Nanobody substitutions at the interface with a clostridial DUF488 protein

The target is a DUF488 domain-containing protein from Clostridia, and the sequence used may represent only one domain of it. The binder is a nanobody (VHH) of 116 residues.

Target sequence: MLKVYTAPMNYNGDKKTLDVTVKSGEETFAPTWAMVMKTKKGEMSWAEYKKKYYEKMRESYRQNRERWQDLLEQEEIVLLCYCSSPESCHRRLLADMLVEAGAEYRGELAGGSEGNSNSRSNM

Starting nanobody: EVKLVESGGGLVQPGGSLRLSCAASGSITRLSLMGWYRQTPGKQRDLVADILGNVFLAYGDSVKGRFTISRDNTKNTVYLQMNSLKPEDTAVYYCYGLSYDNQHYWGQGTQVTVSS

Structure prediction before any mutation:
Amino acid sequence: MLKVYTAPMNYNGDKKTLDVTVKSGEETFAPTWAMVMKTKKGEMSWAEYKKKYYEKMRESYRQNRERWQDLLEQEEIVLLCYCSSPESCHRRLLADMLVEAGAEYRGELAGGSEGNSNSRSNM
Amino acid sequence: EVKLVESGGGLVQPGGSLRLSCAASGSITRLSLMGWYRQTPGKQRDLVADILGNVFLAYGDSVKGRFTISRDNTKNTVYLQMNSLKPEDTAVYYCYGLSYDNQHYWGQGTQVTVSS
Repeated sequence: MLKVYTAPMNYNGDKKTLDVTVKSGEETFAPTWAMVMKTKKGEMSWAEYKKKYYEKMRESYRQNRERWQDLLEQEEIVLLCYCSSPESCHRRLLADMLVEAGAEYRGELAGGSEGNSNSRSNM
Repeated sequence: EVKLVESGGGLVQPGGSLRLSCAASGSITRLSLMGWYRQTPGKQRDLVADILGNVFLAYGDSVKGRFTISRDNTKNTVYLQMNSLKPEDTAVYYCYGLSYDNQHYWGQGTQVTVSS
């Protein structure tokens, strides 16, 4: 079962990361450049952004289903993006979609942290 | 543990339709992915269609626009509606499931034969 974290781009901990940005990340999981530009111009609401991002992710699955399956088979992943908070960020939208597909969301990690957010020893 | 049982296969003429069903016994809520593969003698199983969660659908290129996958969680069942059937669709069709803990499940298969 995949454990999913979210973090800002300056995350420097020891967990495996996945950059989901348009600029530097994997296209399979990134929004489109058009979505980023319209958001910067104030031409797209968060509700519209969510809808477009989910549509892109559904298409991404149809085109690259093996990459989605490879991701879901990992033990853990930290989704990275430039937003300071996950509340209005596609990294959280992607985390929610992965949970619907069988992952567990473990929360947001701080940028610049070397510590773990959780471990088996908490049990 | 999950058991997958297919039904709905058979003989049909070209241009006809069939609906396959796959019932899961045990806890279907523990399957993240359900789908259908098909196999002809001497070849590997090929993806026909799958559904991940309730939102992600994929189809093999040769069946796009003709086949539709759907899932009914209240009946623990996945369906494959096959329209405009062609002789090249003749195969054994296998139900497939992937659990949230990455266990793979296969049905026993159901024969679909499309011939004049």

The site on the target is mostly helical. One stretch contributes Met57, Arg58, Tyr61, Arg62, Arg65, Trp68, Gln69, Leu72 and Glu73, and another contributes Met97, Glu100 and Ala101, while Met1 and Gly102 lie in loops. The starting nanobody meets this surface mainly through CDR2, with additional contacts from the framework and CDR3.

Residues are numbered sequentially along each chain, without an antibody numbering scheme. All substitutions are in the binder, and each design is built from and compared with the best design so far. Structures and effects alike come from computational prediction, and none is measured.

1. In the prediction, p.Asp50Trp appears to impair binding to the target. Binder Asp50, in CDR2, forms a hydrogen bond with target Tyr61 and a salt bridge with target Arg65, whereas the variant cannot be placed on the target with confidence. Tryptophan has no charge to pair with arginine and needs much more room, and either difference could account for the decline. The starting nanobody is retained.

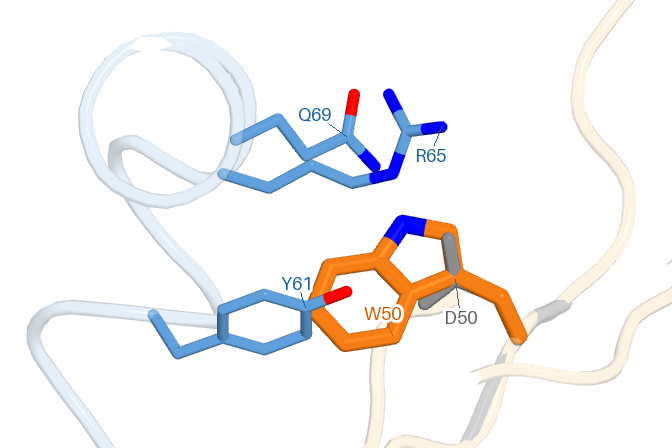
The p.Asp50Trp variant is laid onto the earlier pose near target Tyr61, Arg65 and Gln69, with the old side chain gray, the new one orange and target residues blue. These views use one predicted model apiece and draw its polar contacts as dashes; the text counts only contacts that most of the models share.

2. The predicted affinity of the variant with p.Leu52Arg and p.Phe56Tyr comes out behind that of the starting nanobody. In CDR2, binder Leu52 rests against target Tyr61, Leu72 and Ala101, and binder Phe56 against target Met57, Arg58, Tyr61, Trp68 and Met97. The variant has no reliable pose. A charge and a hydroxyl plausibly suit this largely nonpolar patch poorly, although their effects cannot be separated here. Neither is kept.

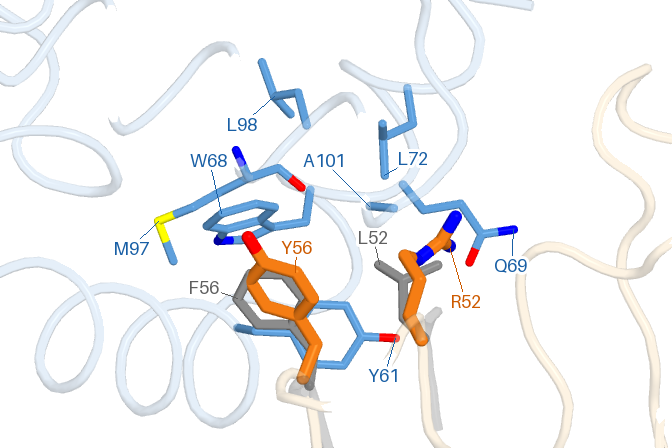
Close-up of p.Leu52Arg and p.Phe56Tyr with target Tyr61, Trp68, Leu72, Met97 and Ala101.

3. Introducing p.Leu52Gln and p.Phe56Gly gives a predicted decline in binding. The position of the nanobody is again uncertain, so no new contacts can be assigned. Glutamine brings a polar amide to the surface around target Leu72, and glycine removes the ring that lies against target Tyr61 and Trp68. Loss of hydrophobic packing is a likely cause, and the pair is discarded.

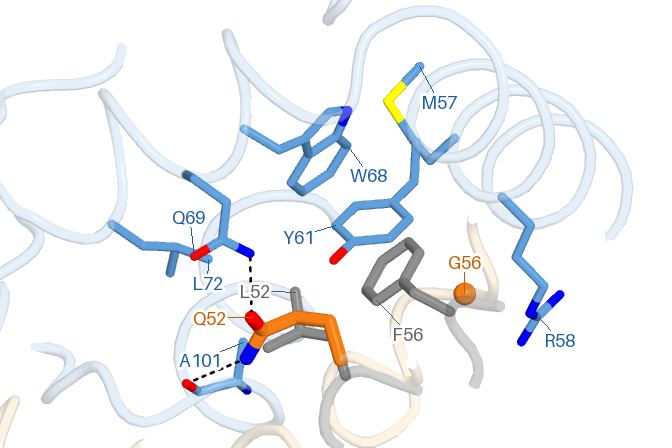
Close-up of p.Leu52Gln and p.Phe56Gly with target Met57, Tyr61, Trp68, Leu72 and Ala101.

4. For p.Arg30Met with p.Leu98Lys, the computed effect on binding is strongly favorable. Binder position 30, in CDR1, makes no stable contact before or after. In CDR3, binder Leu98 also lacks one, but Lys98 forms a salt bridge with target Glu73. Binder Phe56 additionally reaches target Ala101, while framework Tyr37 loses its hydrogen bond to target Arg65. The new charge pair is the most evident explanation, though neither substitution is tested alone. Both are carried forward as the best design so far.

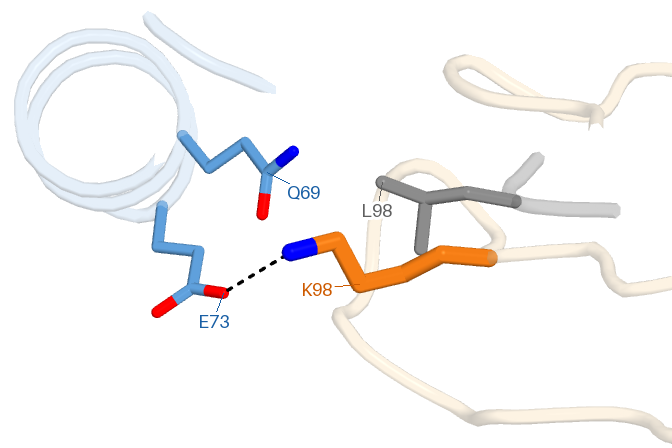
Close-up of p.Leu98Lys with target Gln69 and Glu73.

5. Together, p.Asp50Ser and p.Ala58Phe appear to impair modelled binding severely. Binder Ser50 only grazes target Tyr61, without the hydrogen bond or the salt bridge to target Arg65. In CDR2, binder Ala58 contacts target Tyr61, Arg62 and Arg65, but Phe58 keeps only Arg65. Binder Leu47, in the framework, loses target Arg65, and binder Phe56 loses target Met57. The missing carboxylate and the added bulk may both contribute, and design 4 is retained.

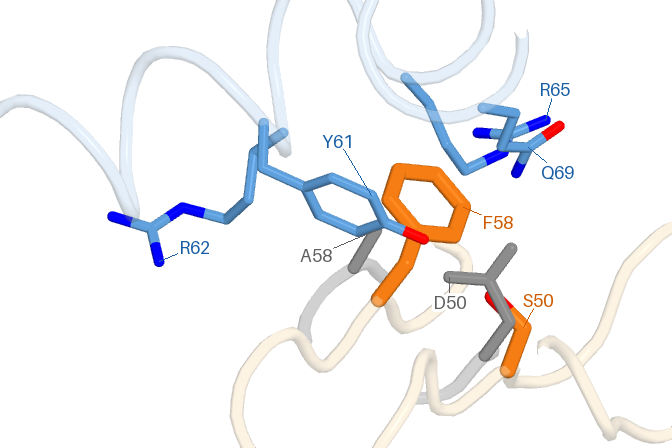
Close-up of p.Asp50Ser and p.Ala58Phe with target Tyr61, Arg62, Arg65 and Gln69.

6. With p.Leu52Tyr and p.Phe56Arg, predicted affinity falls far behind that of the best design so far. No dependable pose emerges to replace the packing of binder Leu52 and Phe56. Tyrosine may be too large for the space between target Tyr61, Leu72 and Ala101, and arginine would put a charge against target Trp68 and Met97. Both substitutions are dropped.

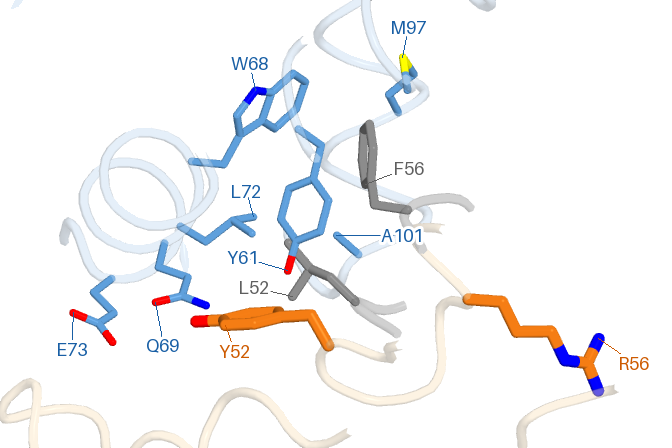
Close-up of p.Leu52Tyr and p.Phe56Arg with target Tyr61, Trp68, Leu72, Met97 and Ala101.

7. Introducing p.Phe56Tyr alone leads to a decline in computed binding. Binder Tyr56 keeps target Tyr61 and Met97 and adds Arg58, but gives up Met57, Trp68 and Ala101. Neighboring binder Val55 also loses target Glu100. Hydrogen bonds from binder Tyr37 to target Arg65 and from binder Asp50 to target Gln69 do not make up the difference. The hydroxyl probably keeps the ring from settling into the nonpolar patch, and phenylalanine is retained.

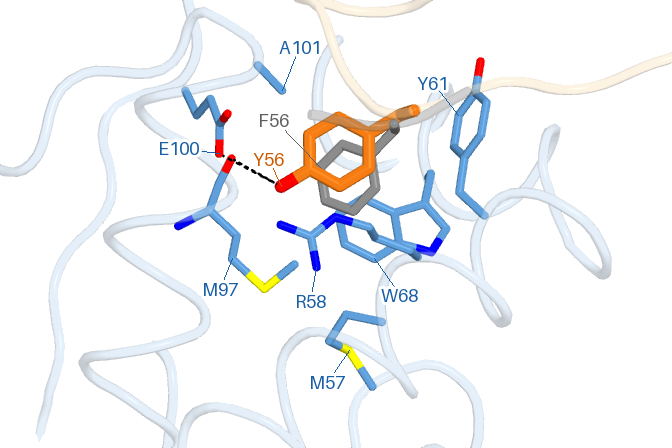
Close-up of p.Phe56Tyr with target Met57, Arg58, Tyr61, Trp68, Met97 and Ala101.

8. For p.Leu52Asn with p.Phe56Leu, the predicted effect on binding is strongly unfavorable. The variant cannot be positioned reliably, so its contacts are unknown. Leucine keeps binder position 56 hydrophobic, whereas asparagine places an amide where binder Leu52 meets target Tyr61, Leu72 and Ala101. Burying an amide without hydrogen-bond partners is generally costly, but this design alone cannot apportion the loss. Neither substitution is kept.

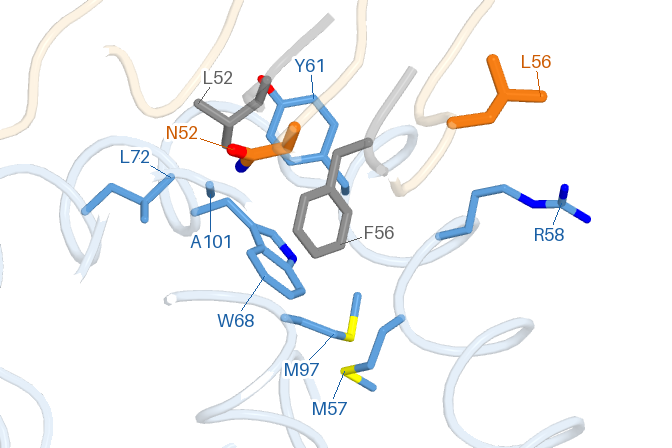
Close-up of p.Leu52Asn and p.Phe56Leu with target Tyr61, Trp68, Leu72, Met97 and Ala101.

9. On its own, p.Phe56Leu appears to have essentially no effect on predicted binding. Binder Leu56 retains target Tyr61, Trp68 and Met97, and trades Met57 and Ala101 for Arg58. The position thus seems to need nonpolar bulk more than an aromatic ring. This result also points to binder Asn52 as the main liability in design 8. Design 4 remains the best design so far.

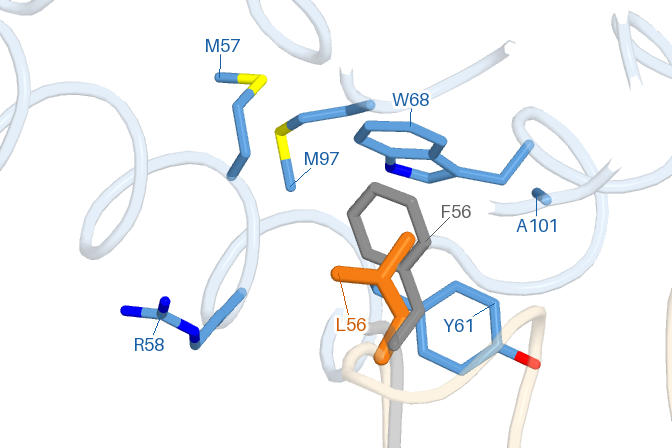
Close-up of p.Phe56Leu with target Met57, Arg58, Tyr61, Trp68, Met97 and Ala101.

10. The computed affinity of the variant with p.Phe56Leu and p.Leu57Ile comes out about even with that of design 4. Binder Leu56 makes the same contacts as in design 9. Binder position 57, also in CDR2, only brushes target Tyr61 and Arg62 as either leucine or isoleucine, which probably explains why the altered branching matters little. The pair is not adopted.

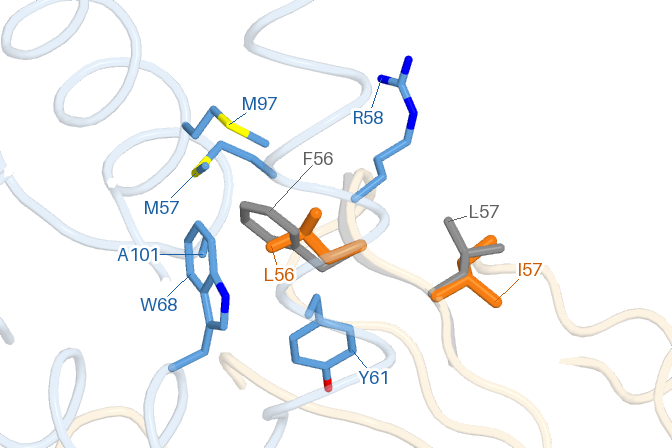
Close-up of p.Phe56Leu and p.Leu57Ile with target Arg58, Tyr61, Trp68 and Met97.

11. Introducing p.Ser32Leu and p.Tyr100Glu produces no appreciable shift in modelled binding. In CDR1, binder Ser32 lies just within reach of target Ala101, while Leu32 sits against target Gly102. In CDR3, binder Tyr100 contacts target Gly102, while Glu100 contacts target Met1. This edge of the site may tolerate varied side chains, or the two effects may cancel. Neither substitution is carried forward.

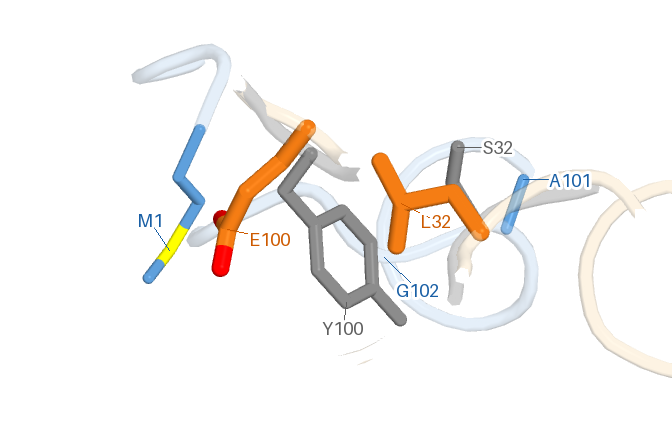
Close-up of p.Ser32Leu and p.Tyr100Glu with target Met1, Ala101 and Gly102.

12. For p.Ser32Pro with p.Val55Ile, the predicted effect on binding is favorable. Binder Val55, in CDR2, contacts target Glu100, and the larger Ile55 reaches target Met97 as well. Binder Pro32 makes only marginal contact with target Ala101 and Gly102, and binder Asp50 gains a hydrogen bond to target Gln69. Isoleucine may extend the hydrophobic packing and proline may stiffen CDR1, but their shares are unresolved. This becomes the best design so far.

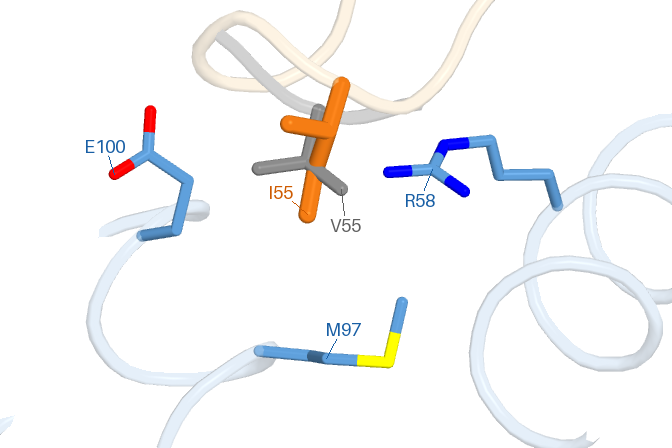
Close-up of p.Val55Ile with target Arg58, Met97 and Glu100.

13. The substitution p.Leu57Arg appears to leave computed binding about unchanged. Like the leucine it replaces, binder Arg57 scarcely meets target Tyr61 and Arg62. Tolerance of both isoleucine and a charged residue suggests that this side chain contributes little to the interface. Design 12 is retained.

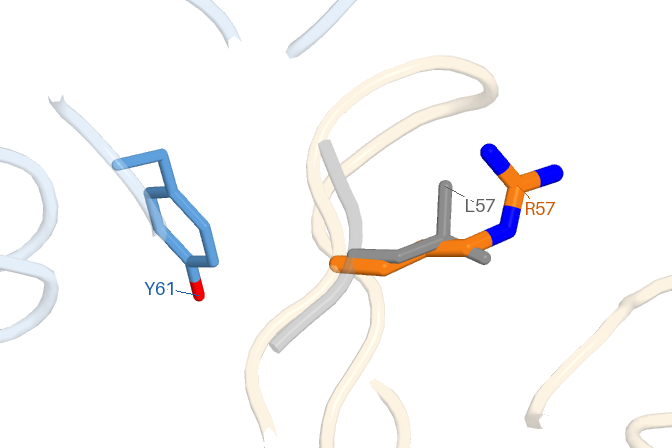
Close-up of p.Leu57Arg with target Tyr61.

14. The predicted affinity of the variant with p.Asp50Arg and p.Leu52Ile comes out far behind that of the best design so far. Binder Asp50 had bonded to target Tyr61, Gln69 and Arg65, with binder Leu52 packed alongside, but the variant yields no trustworthy pose. Charge reversal opposite target Arg65 is a probable cause, although the branching of isoleucine may also disturb packing. Both are discarded.

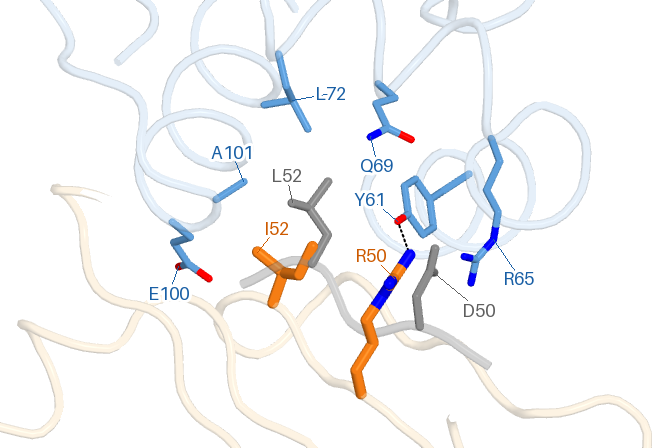
Close-up of p.Asp50Arg and p.Leu52Ile with target Tyr61, Arg65, Gln69, Leu72 and Ala101.

15. Introducing p.Tyr100Val gives an improvement in predicted binding. Binder Tyr100 and Val100 both form a backbone-to-backbone hydrogen bond with target Met1 and lie against target Met1 and Gly102. The visible difference is that binder Pro32 now packs against target Gly102. A compact side chain may let CDR1 approach more closely, but the contacts explain the gain only in part. The substitution joins the best design so far.

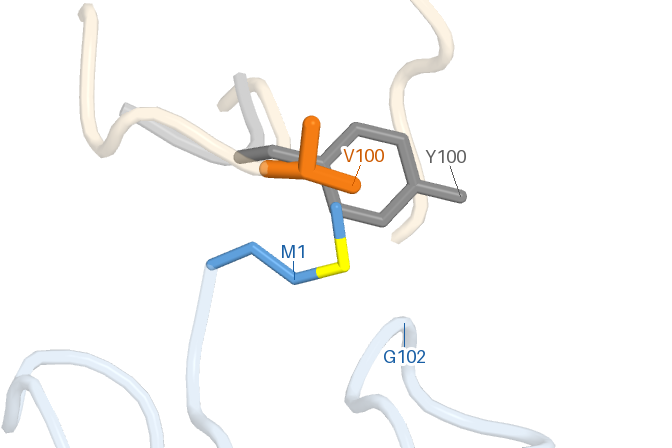
Close-up of p.Tyr100Val with target Met1 and Gly102.

16. For p.Asn54Ser with p.Phe56Leu, the modelled effect on binding is roughly neutral. In CDR2, binder Asn54 makes both backbone and side-chain hydrogen bonds with target Glu100, and Ser54 keeps only the side-chain bond. Binder Leu56 preserves the contacts of phenylalanine except for target Met57. A small hydrogen-bond donor therefore seems sufficient at binder position 54. Design 15 is retained.

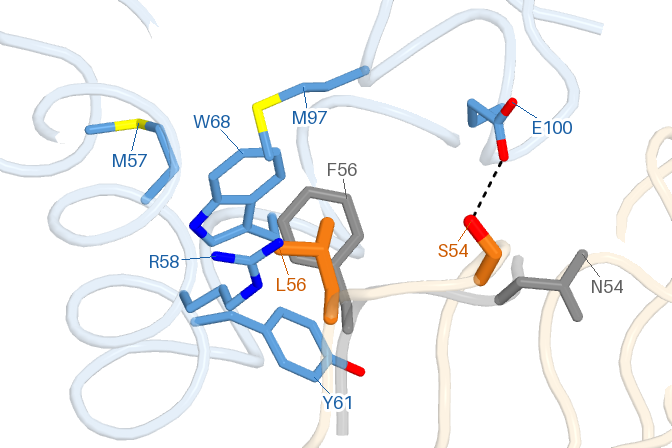
Close-up of p.Asn54Ser and p.Phe56Leu with target Tyr61, Trp68, Met97 and Glu100.

17. In combination, p.Pro32Thr and p.Gly53Thr appear to impair predicted binding. Binder Thr32 contacts target Ala101 in place of Gly102. In CDR2, binder Gly53 only skims target Glu100 and Ala101, whereas Thr53 sits against Ala101. Target Gln69 loses its packing with binder Leu33 and gains a hydrogen bond from binder Lys98. Replacing proline and glycine may alter the shape of the loops, though neither effect is isolated. The pair is dropped.

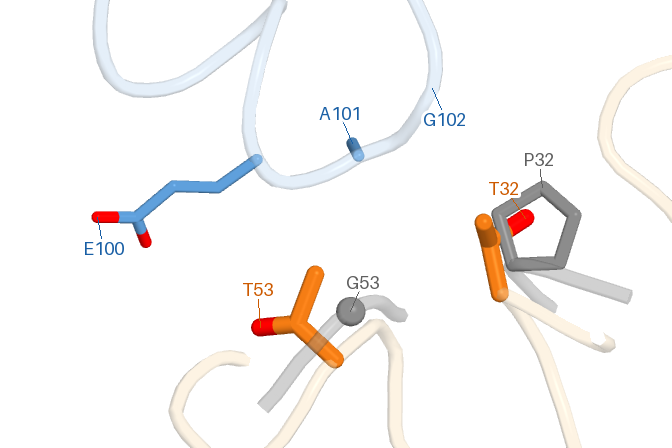
Close-up of p.Pro32Thr and p.Gly53Thr with target Glu100, Ala101 and Gly102.

18. With p.Leu33Val and p.Phe56Leu, computed affinity comes out far behind that of design 15. Binder Leu33, in CDR1, lies against target Gln69, which the shorter Val33 hardly reaches. Target Gln69 also loses its hydrogen bond to binder Asp50 and gains one to binder Lys98. Binder Leu56 packs as it does in designs 9, 10 and 16, where it is tolerated, so the shortening at position 33 is the likelier cause. Neither is kept.

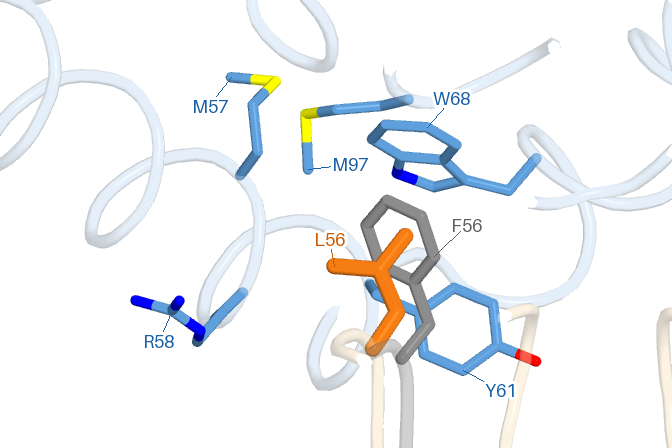
Close-up of p.Phe56Leu with target Met57, Arg58, Tyr61, Trp68 and Met97.

The best design overall is design 15, which carries p.Arg30Met, p.Ser32Pro, p.Val55Ile, p.Leu98Lys and p.Tyr100Val. Its interface is modelled with confidence, and its predicted binding is far better than that of the starting nanobody.

Final nanobody: EVKLVESGGGLVQPGGSLRLSCAASGSITMLPLMGWYRQTPGKQRDLVADILGNIFLAYGDSVKGRFTISRDNTKNTVYLQMNSLKPEDTAVYYCYGKSVDNQHYWGQGTQVTVSS

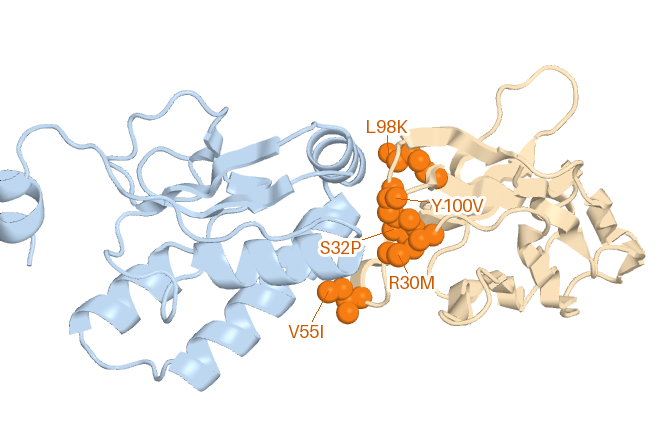
The whole final complex, with the target pale blue, the binder pale orange and the side chains that differ from the start as orange spheres.

The predictions favor a nonpolar CDR2 core flanked by complementary charges. Binder Leu52 covers target Tyr61, Leu72 and Ala101, and binder position 56 takes phenylalanine or leucine against target Tyr61, Trp68 and Met97. Binder Asp50 pairs with target Arg65 and bonds to Tyr61 and Gln69, supported by binder Tyr37, Leu47 and Ala58 around that arginine. Binder Lys98, part of the pair with the large predicted gain, complements target Glu73.

Around this core, the predictions favor leucine at binder position 33 to reach target Gln69, and Pro32 together with Ile55, the latter extending to target Met97. They also favor a compact valine at binder position 100 beside target Met1 and Gly102. Asparagine or serine at binder position 54 can bond to target Glu100, and position 57 accepts varied side chains.

The predictions disfavor a hydroxyl on the ring at binder position 56, a shorter side chain at 33, and threonines at both 32 and 53. Every design that replaces binder Asp50 or Leu52 also fares worse, so both are best preserved, although Leu52 is only ever changed alongside another residue.